# Side-chain swaps in a minibinder against a 2'-5' RNA ligase

The target is a 2'-5' RNA ligase from Xanthomonadaceae.

Target sequence: MSDFIAWLPDADTLDALEALCAALPGAFPAMPPLQVRRRAQLHMTLRYLAEGLPEDPARLYAALAAVAARTPRQALQLERVEIWPAAAVIVARPAPSPALDTLFADLEAVAVACGHAPEPRQPMPHVTLAYFPRGQHAQGLPEAPVVLPLPIDACLGSLSIARTAPGSYDNLHWWPLAEPPCPYSGPEA

Starting binder sequence: GRIPTPIELKILAKIAEAKKIKDPKEKRAAADAIYDLMRRHGLVDVDLDDADDADDLLEALENILQ

Backbone model:
């Protein structure tokens, strides 16, 4: 059982991510057979809670509510796919965003204040799309531009506390992010 | 190739012992504990909490240390 602070994508974004996942085998035909993520597994971890939920989760929940109340909903563009050979995963990466960096830093500060060990490395925001089979390493990276259904234009509109379950995640609690100031309230600008 | 640090050697030994566990539920709990330990020491920056089974997770963790 693992607990983490996550972005759980909305239905439209999950549809787009599923289409991206479905395109991976044809786009990387030289790869070992991929273990493509299912809809229920698609997420972005914002802060892993290696110690699990604290003995008093009410303090963590109140601190997360405060972060959510002061953090405007923001555009999140998944712009590229990367292959990470050491972990044997294929991931979607967001476009660089100072607002996303601030959110990661705020969640790090909340976790530390609530008794979690500091994360010693810089965050690498991603959505895991697929794993490689056990006992096989990536034999080669794509040599040519890969045609994939990218970018995915999403909205980071909430925070969740998620817990691993067989083949999925339990959303234990969630908070909406703040409405942005005018003139935008969504991705239609 | 490279020389593991003392904590990396300890973790590699834990991975080797976890691979021997036959009960899938116990093996997954051991793999998750090793993943948690590696996260606390800054040895993993990838989200591996959705690995399909314990053997896939243990192999990924071992590959990261090599």
């Amino acid at each position: 059982m693992s607990d983490f602070i996550a972005w759980l994508p909305d239905a439209d974004t999950l549809d787009a991510l599923e289409a991206l996942c479905a395109a991976l085998p044809g786009a990387f035909p030289a790869m070992p057979p991929l273990q493509v993520r299912r809809r229920a597994q698609l997420h972005m971890t914002l802060r892993y809670l290696a110690e699990g939920l604290p003995e008093d989760p009410a303090r963590l929940y109140a601190a997360l509510a405060a972060v959510a109340a002061r953090t405007p909903r923001q555009a999140l563009q998944l712009e590229r796919v990367e292959i990470w050979p050491a972990a044997a995963v294929i991931v979607a990466r967001p476009a660089p965003s100072p607002a996303l960096d601030t959110l990661f830093a705020d969640l790090e500060a909340v976790a530390v204040a609530c008794g979690h060990a500091p994360e010693p490395r810089q965050p690498m925001p991603h959505v895991t799309l697929a794993y490689f089979p056990r006992g096989q390493h990536a034999q080669g990276l794509p040599e040519a531009p890969v045609v994939l259904p990218l970018p995915i234009d999403a909205c980071l509109g909430s925070l969740s506390i998620a817990r691993t379950a067989p083949g999925s995640y339990d959303n234990l609690h969630w908070w909406p992010l703040a409405e942005p100031p005018c003139p935008y309230s969504g991705p239609e600008a | 190739g490279r020389i593991p640090t003392p904590i990396e050697l300890k973790i590699l030994a834990k991975i080797a012992e976890a691979k021997k566990i036959k009960d899938p539920k116990e093996k997954r709990a051991a793999a998750d504990a090793i993943y948690d330990l590696m996260r606390r020491h800054g040895l993993v920056d990838v989200d591996l909490d959705d690995a399909d089974d314990a053997d896939d997770l243990l192999e990924a963790l071992e590959n990261i240390l090599q």

All structures and binding effects described here are computed predictions, not laboratory measurements.

## The binder's helix 2 and the loop after it

What does Arg40Ile do in the binder's helix 2, where Arg40 rests against target Ala50?

Result: The variant underperforms in silico against the reference, meaning the best design so far, which for now is the starting binder. It has no reliable modelled pose. A short, branched isoleucine may not reach the surface that arginine covers.

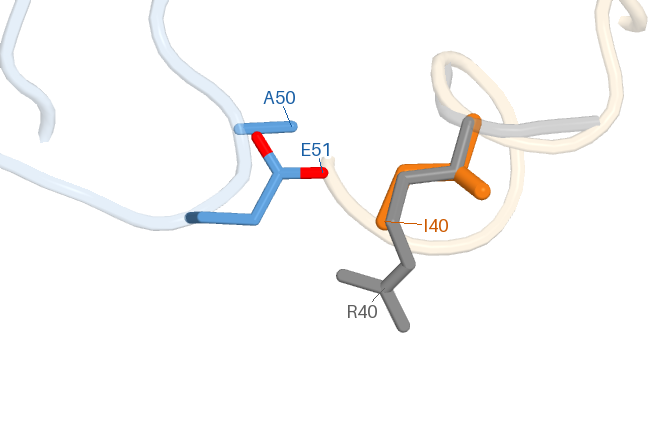
Arg40Ile laid onto the reference pose near target Ala50 and Glu51, with the old side chain gray, the new one orange and target residues blue. Each close-up shows one of several predicted models, with close polar atoms joined by dashes; some don't hold up in repeat predictions, and the text doesn't count them.

What about Val44Tyr with Asp50Phe in the binder's loop? Val44 only grazes target Arg121, while Asp50 hydrogen-bonds to target Tyr131 and, through its backbone, to target Arg37 and Tyr169.

Result: Predicted affinity decreases, and the binder's placement is uncertain. Phenylalanine cannot make aspartate's side-chain hydrogen bond, a plausible cost, though the bulk added at position 44 could also matter.

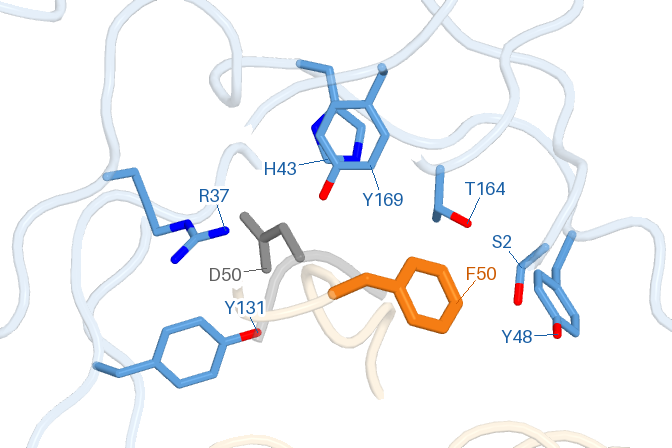
Asp50Phe among target Arg37, Tyr131 and Tyr169.

How do Asp32Trp and Arg40Asn fare? Binder Asp32 hydrogen-bonds to the backbone of target Met1, and Arg40 lies against target Ala50.

Result: The pair is predicted to impair binding, with no dependable pose to inspect. Both variants that shorten Arg40 fall behind, which suggests that its reach is useful, but the large tryptophan may share the blame here.

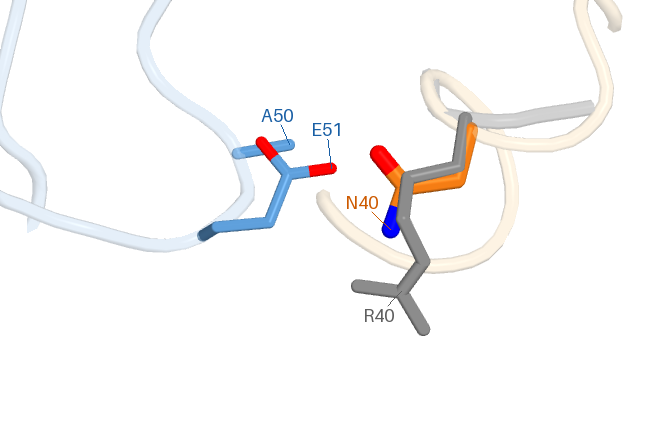
Arg40Asn laid onto the reference pose beside target Ala50 and Glu51.

What follows from Asp49Phe in the loop and Asp56His in helix 3? Asp49 touches target Phe4 and Thr164 and hydrogen-bonds to target Tyr169. Asp56 scarcely reaches target Gln35 and Arg134.

Result: This variant outperforms the reference in silico and replaces it. Phe49 gives up the hydrogen bond but nestles among target Ser2, Phe4, His43, Tyr48, Thr164 and Tyr169. His56 hydrogen-bonds to target Gln35 and the Phe132 backbone, and lies against target Tyr131 and Arg134. Among other shifts, binder Asp50 gains a salt bridge to target Arg37.

A ring probably suits the aromatic pocket around position 49 better than a carboxylate, which is costly to strip of water. Histidine at 56 offers both a flat face and polar nitrogens, so either swap could carry the gain.

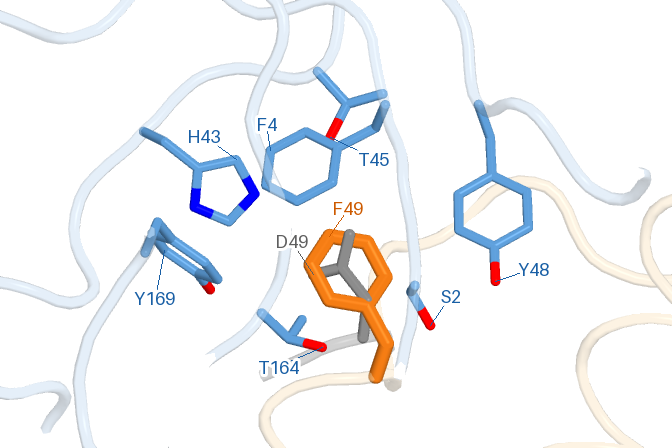
Asp49Phe surrounded by target Phe4, His43, Tyr48 and Tyr169.

What happens with Arg39Lys and Asp50Tyr? Binder Arg39 leans on target Tyr48 and forms a salt bridge with target Glu119. Asp50 now pairs with target Arg37 and hydrogen-bonds to target Tyr131 and Tyr169.

Result: Predicted affinity decreases sharply, and no trustworthy pose emerges. Lysine keeps the positive charge at 39, whereas tyrosine removes the negative charge at 50 and adds bulk. The latter seems the likelier cause, although neither swap is tested alone.

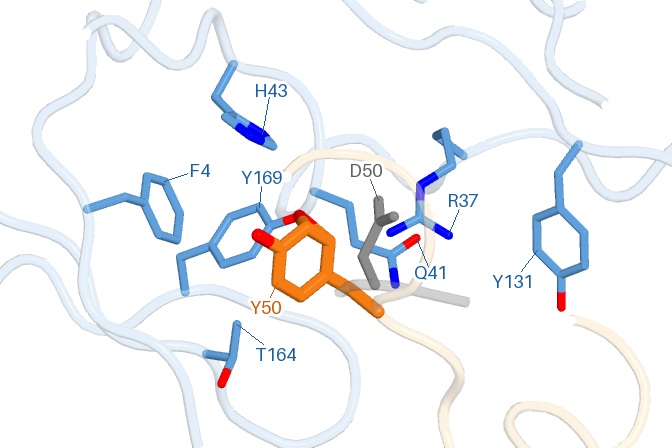
Asp50Tyr near target Arg37, Gln41, Tyr131 and Tyr169.

## The binder's loop and its flanking helices

How does the binder respond to Val46Tyr with Asp55Tyr? Val46 sits against target Trp84 and His126, and Asp55, in helix 3, against target Arg134.

Result: The variant underperforms badly in silico and cannot be placed with confidence. Tyrosine may be too large for valine's niche, and the second swap removes a negative charge beside a target arginine.

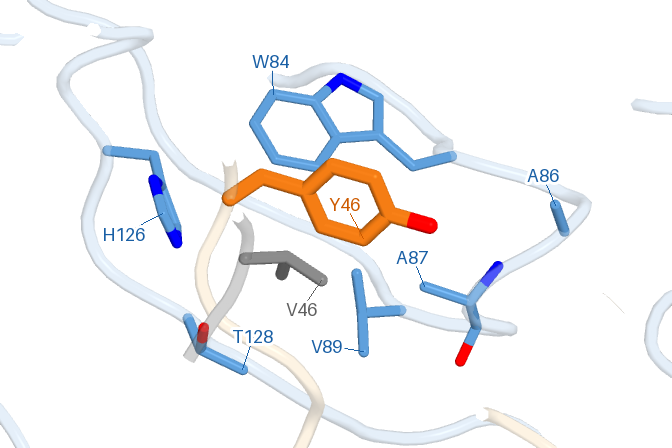
Val46Tyr laid onto the reference pose near target Trp84, Ala87 and His126.

What is the effect of Asp36Met with Gly42Tyr? Asp36, in helix 2, touches and hydrogen-bonds to target Tyr48. The backbone of loop residue Gly42 bonds to target Arg121.

Result: These swaps are predicted to impair binding severely, leaving the pose unresolved. Methionine is a poor hydrogen-bond partner, and glycine may allow a backbone turn that tyrosine resists.

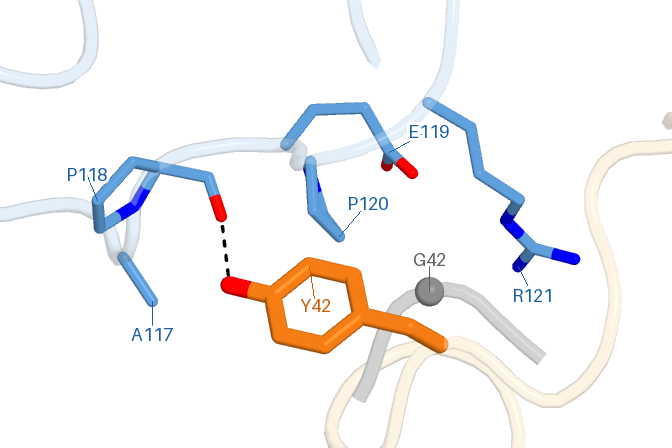
Gly42Tyr beside target Glu119, Pro120 and Arg121.

What does Asp47Thr do alone? Binder Asp47 hydrogen-bonds to target His43 and Thr45, and through its backbone to target His126 and Tyr131.

Result: There is a large decrease in predicted affinity, attributable to this one swap. No reliable pose shows the new contacts, but threonine is neutral and branched close to the backbone, and probably cannot stand in for a carboxylate in this polar site.

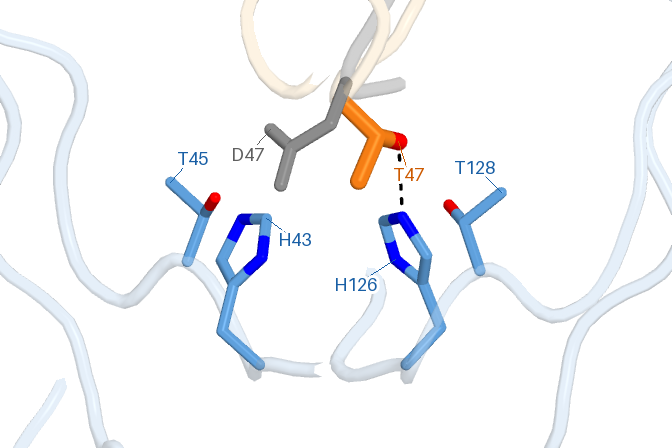
Asp47Thr with target His43, Thr45, His126 and Thr128.

What comes of Asp36Thr with Ile64Ser? Asp36 hydrogen-bonds to target Tyr48, while Ile64, in helix 3, covers target Ala86 and Ala87.

Result: In silico, the pair underperforms. Thr36 keeps the bond to target Tyr48 and touches target Ala50, but Ser64 hardly reaches the alanines. Other contacts shift both ways: binder Asp52 gains a salt bridge to target Arg38, for example, while Asp47 loses its backbone bond to target His126. Lost hydrophobic cover at 64 is a reasonable but unproven explanation.

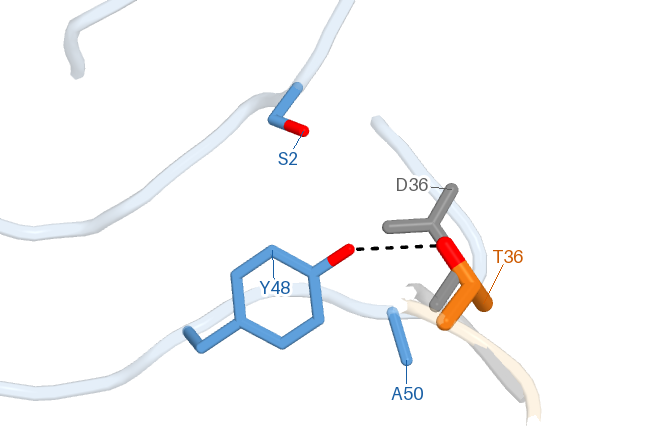
Asp36Thr near target Ser2, Tyr48 and Ala50.

And Val46Leu with Asp55Tyr? In the reference, Val46 still contacts target Trp84 and His126, and Asp55 target Arg134.

Result: Predicted affinity decreases steeply, with no convincing pose. Even leucine may crowd the valine site. However, both variants at 46 also carry Asp55Tyr, which alone could account for both outcomes.

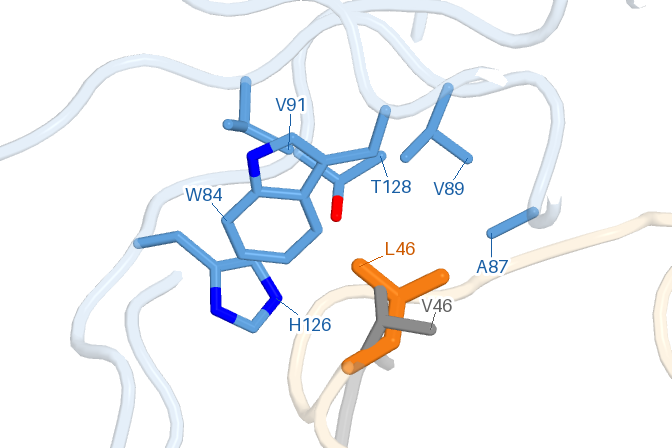
Val46Leu laid onto the reference pose among target Trp84, Val89 and His126.

How do Asp47Leu and Asp52Gln compare with the reference? Asp47 bonds to target His43, Thr45, His126 and Tyr131, and Asp52 forms a salt bridge with target Arg37.

Result: They are predicted to impair binding greatly, and the bound arrangement is unclear. The loop loses negative charge at both sites, and leucine presumably leaves target His43 and Thr45 without a polar partner.

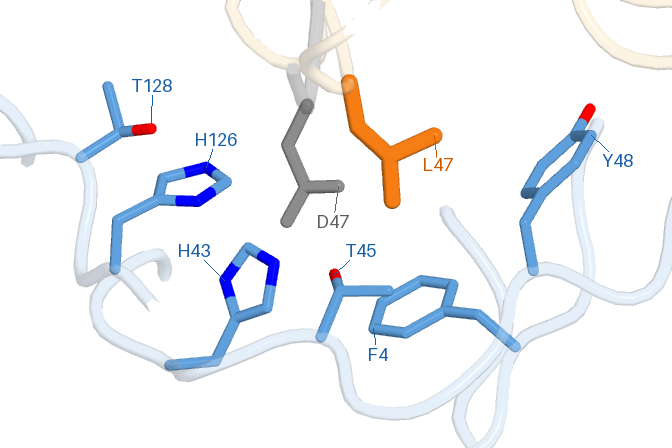
Asp47Leu near target Phe4, His43, Thr45 and His126.

## The aromatic pocket and the binder's helices

What do Asp36Glu and Phe49Ile bring? Asp36 hydrogen-bonds to target Tyr48, and Phe49 occupies the pocket that includes target Phe4, His43, Tyr48 and Tyr169.

Result: The variant underperforms by a wide margin in silico and yields no dependable pose. Isoleucine is hydrophobic but not flat, so the pocket may need a ring. The extra length of glutamate could also disturb the bond to target Tyr48.

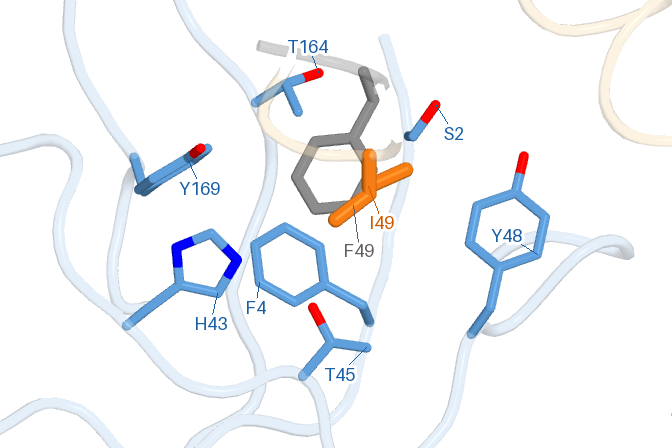
Phe49Ile among target Phe4, His43, Tyr48 and Tyr169.

What about Phe49His with Ala60Ile? Phe49 sits in that same pocket, and Ala60, in helix 3, touches target Ala87.

Result: Predicted affinity increases, and this variant becomes the reference. His49 lies against target Ser2, Phe4, Tyr48 and Thr164 and hydrogen-bonds to target His43. Ile60 spreads over target Ala87, Ala88 and Tyr131. Binder Val46 regains contact with target Ala87, while Asp50 loses its bond to target Tyr169.

Histidine keeps a ring while adding polarity, and isoleucine appears to fill space that alanine leaves open. Their contributions cannot be separated.

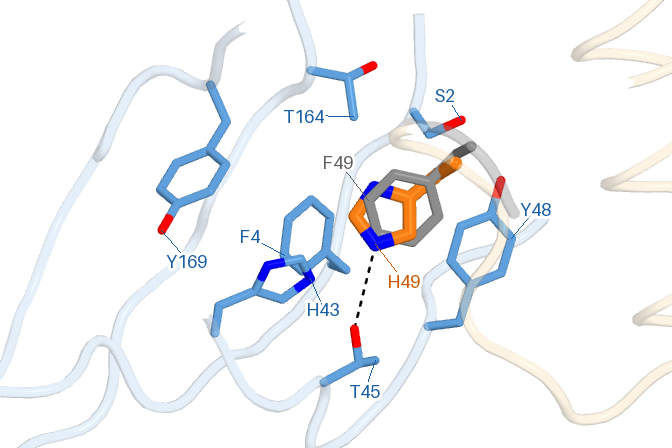
Phe49His with target Ser2, Phe4, His43, Tyr48 and Thr164.

How do Asp32Ser and His56Phe perform? Asp32 bonds to the backbone of target Met1. His56 bonds to target Gln35 and the Phe132 backbone, and rests on target Tyr131 and Arg134.

Result: The combination is predicted to impair binding strongly. Ser32 only brushes target Met1, and Phe56 touches target Tyr131 and Phe132 without histidine's hydrogen bonds. Binder Asp52 also loses its salt bridge to target Arg37, and Glu59 its bond to the target Gly135 backbone. A ring alone may be insufficient at 56, though the swap at 32 could contribute.

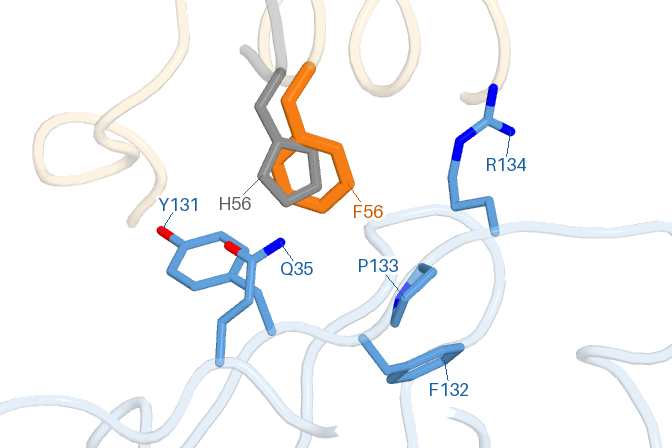
His56Phe beside target Gln35, Tyr131, Phe132 and Arg134.

## The aspartates of the binder's loop

What does Asp47Leu do by itself? Asp47 hydrogen-bonds to target His43 and Thr45, and its backbone to target His126.

Result: Predicted affinity decreases greatly, and the binder has no well-defined placement. Leucine thus needs no accompanying swap at 52 to do harm. It resembles aspartate in shape, which points to lost polar chemistry as the likely cause.

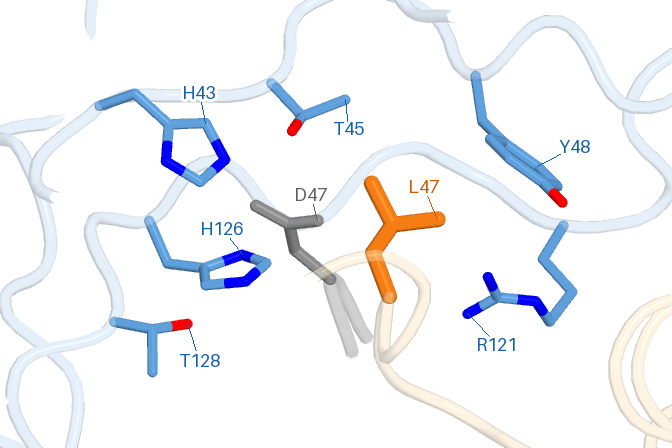
Asp47Leu among target His43, Thr45, His126 and Thr128.

What does Asp45Asn change? Binder Asp45 lies against target Arg121 and forms a salt bridge with it.

Result: This single swap is predicted to improve binding and is carried into the reference. Asn45 loses the salt bridge but stays against target Arg121 and also touches target Met124. The contacts do not fully explain the gain. A neutral amide may be easier to bury, or may ease repulsion within a very acidic loop.

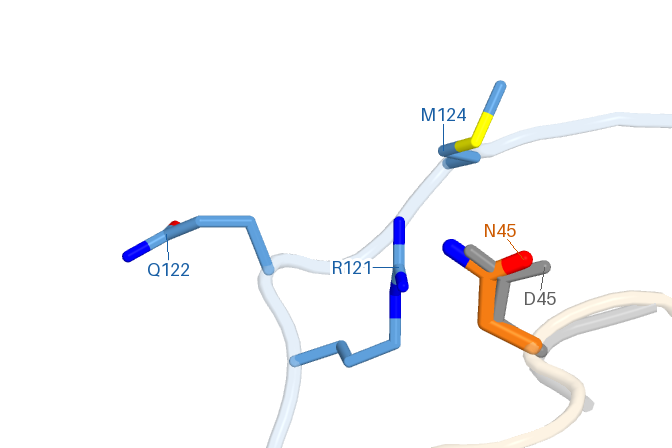
Asp45Asn next to target Arg121, Gln122 and Met124.

What happens with Asp47Asn and Asp52Gly? Asp47 bonds to target His43, Thr45 and His126, and Asp52 pairs with target Arg37.

Result: The variant underperforms heavily in silico. Asn47 makes only a backbone hydrogen bond to target Tyr131, and Gly52 just skims target Gln35. The loss of aspartate's bonds with so similar a side chain suggests that charge matters at 47, although glycine also removes a salt bridge and may loosen the loop.

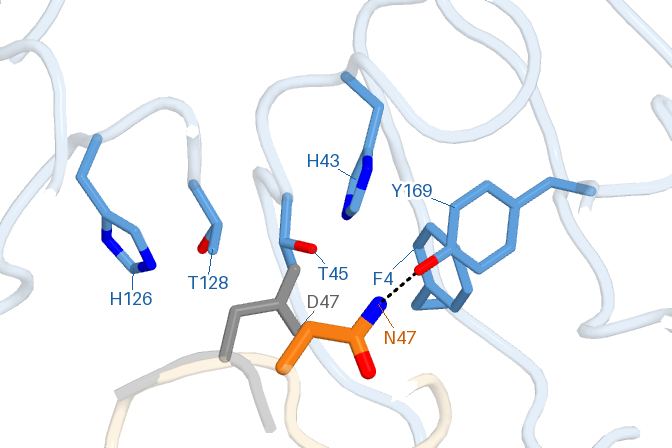
Asp47Asn near target His43, Thr45, His126 and Tyr169.

## The whole interface

The best design carries Asp45Asn, Asp49His, Asp56His and Ala60Ile. It far outperforms the starting binder in silico, and its interface is modelled with confidence.

Final binder sequence: GRIPTPIELKILAKIAEAKKIKDPKEKRAAADAIYDLMRRHGLVNVDLHDADDADHLLEILENILQ

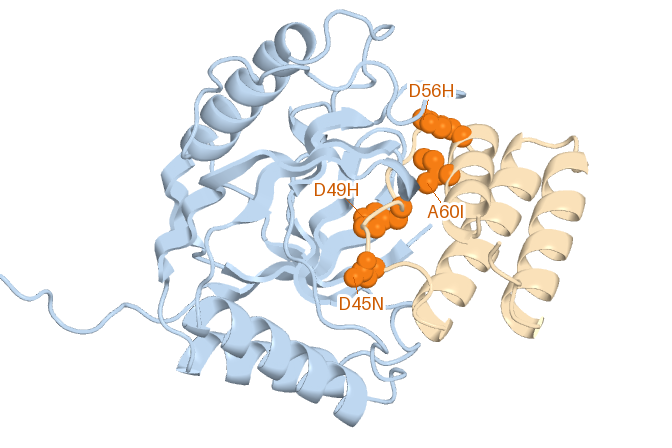
The final complex, with the target pale blue, the binder pale orange and side chains that differ from the start as orange spheres.

What does this target want from a binder? The predictions most clearly favor aspartate at binder position 47, facing target His43, Thr45 and His126. They also favor neutral asparagine over aspartate at 45, so a salt bridge is not always worth keeping. Single swaps support both points.

Paired swaps make the other preferences less certain. The predictions favor a flat ring at 49, against target Phe4, Tyr48 and Tyr169. The bond from His49 to target His43 is absent in the final model, so packing may matter more there. They favor keeping small, hydrophobic Val46 beside target Trp84, and acidic Asp50 and Asp52 beside target Arg37.

In helix 3, the favored set is Asp55 by target Arg134, a hydrogen-bonding histidine at 56, and isoleucines at 60 and 64 over target Ala86 to Ala88. In helix 2, it is Asp32 by target Met1, with Asp36, Arg39 and Arg40 around target Tyr48, Glu119 and Ala50. Above all, the predictions argue against replacing Asp47. They also discourage shortening Arg40 and, more tentatively, adding bulk at binder positions 42, 46, 50 or 55.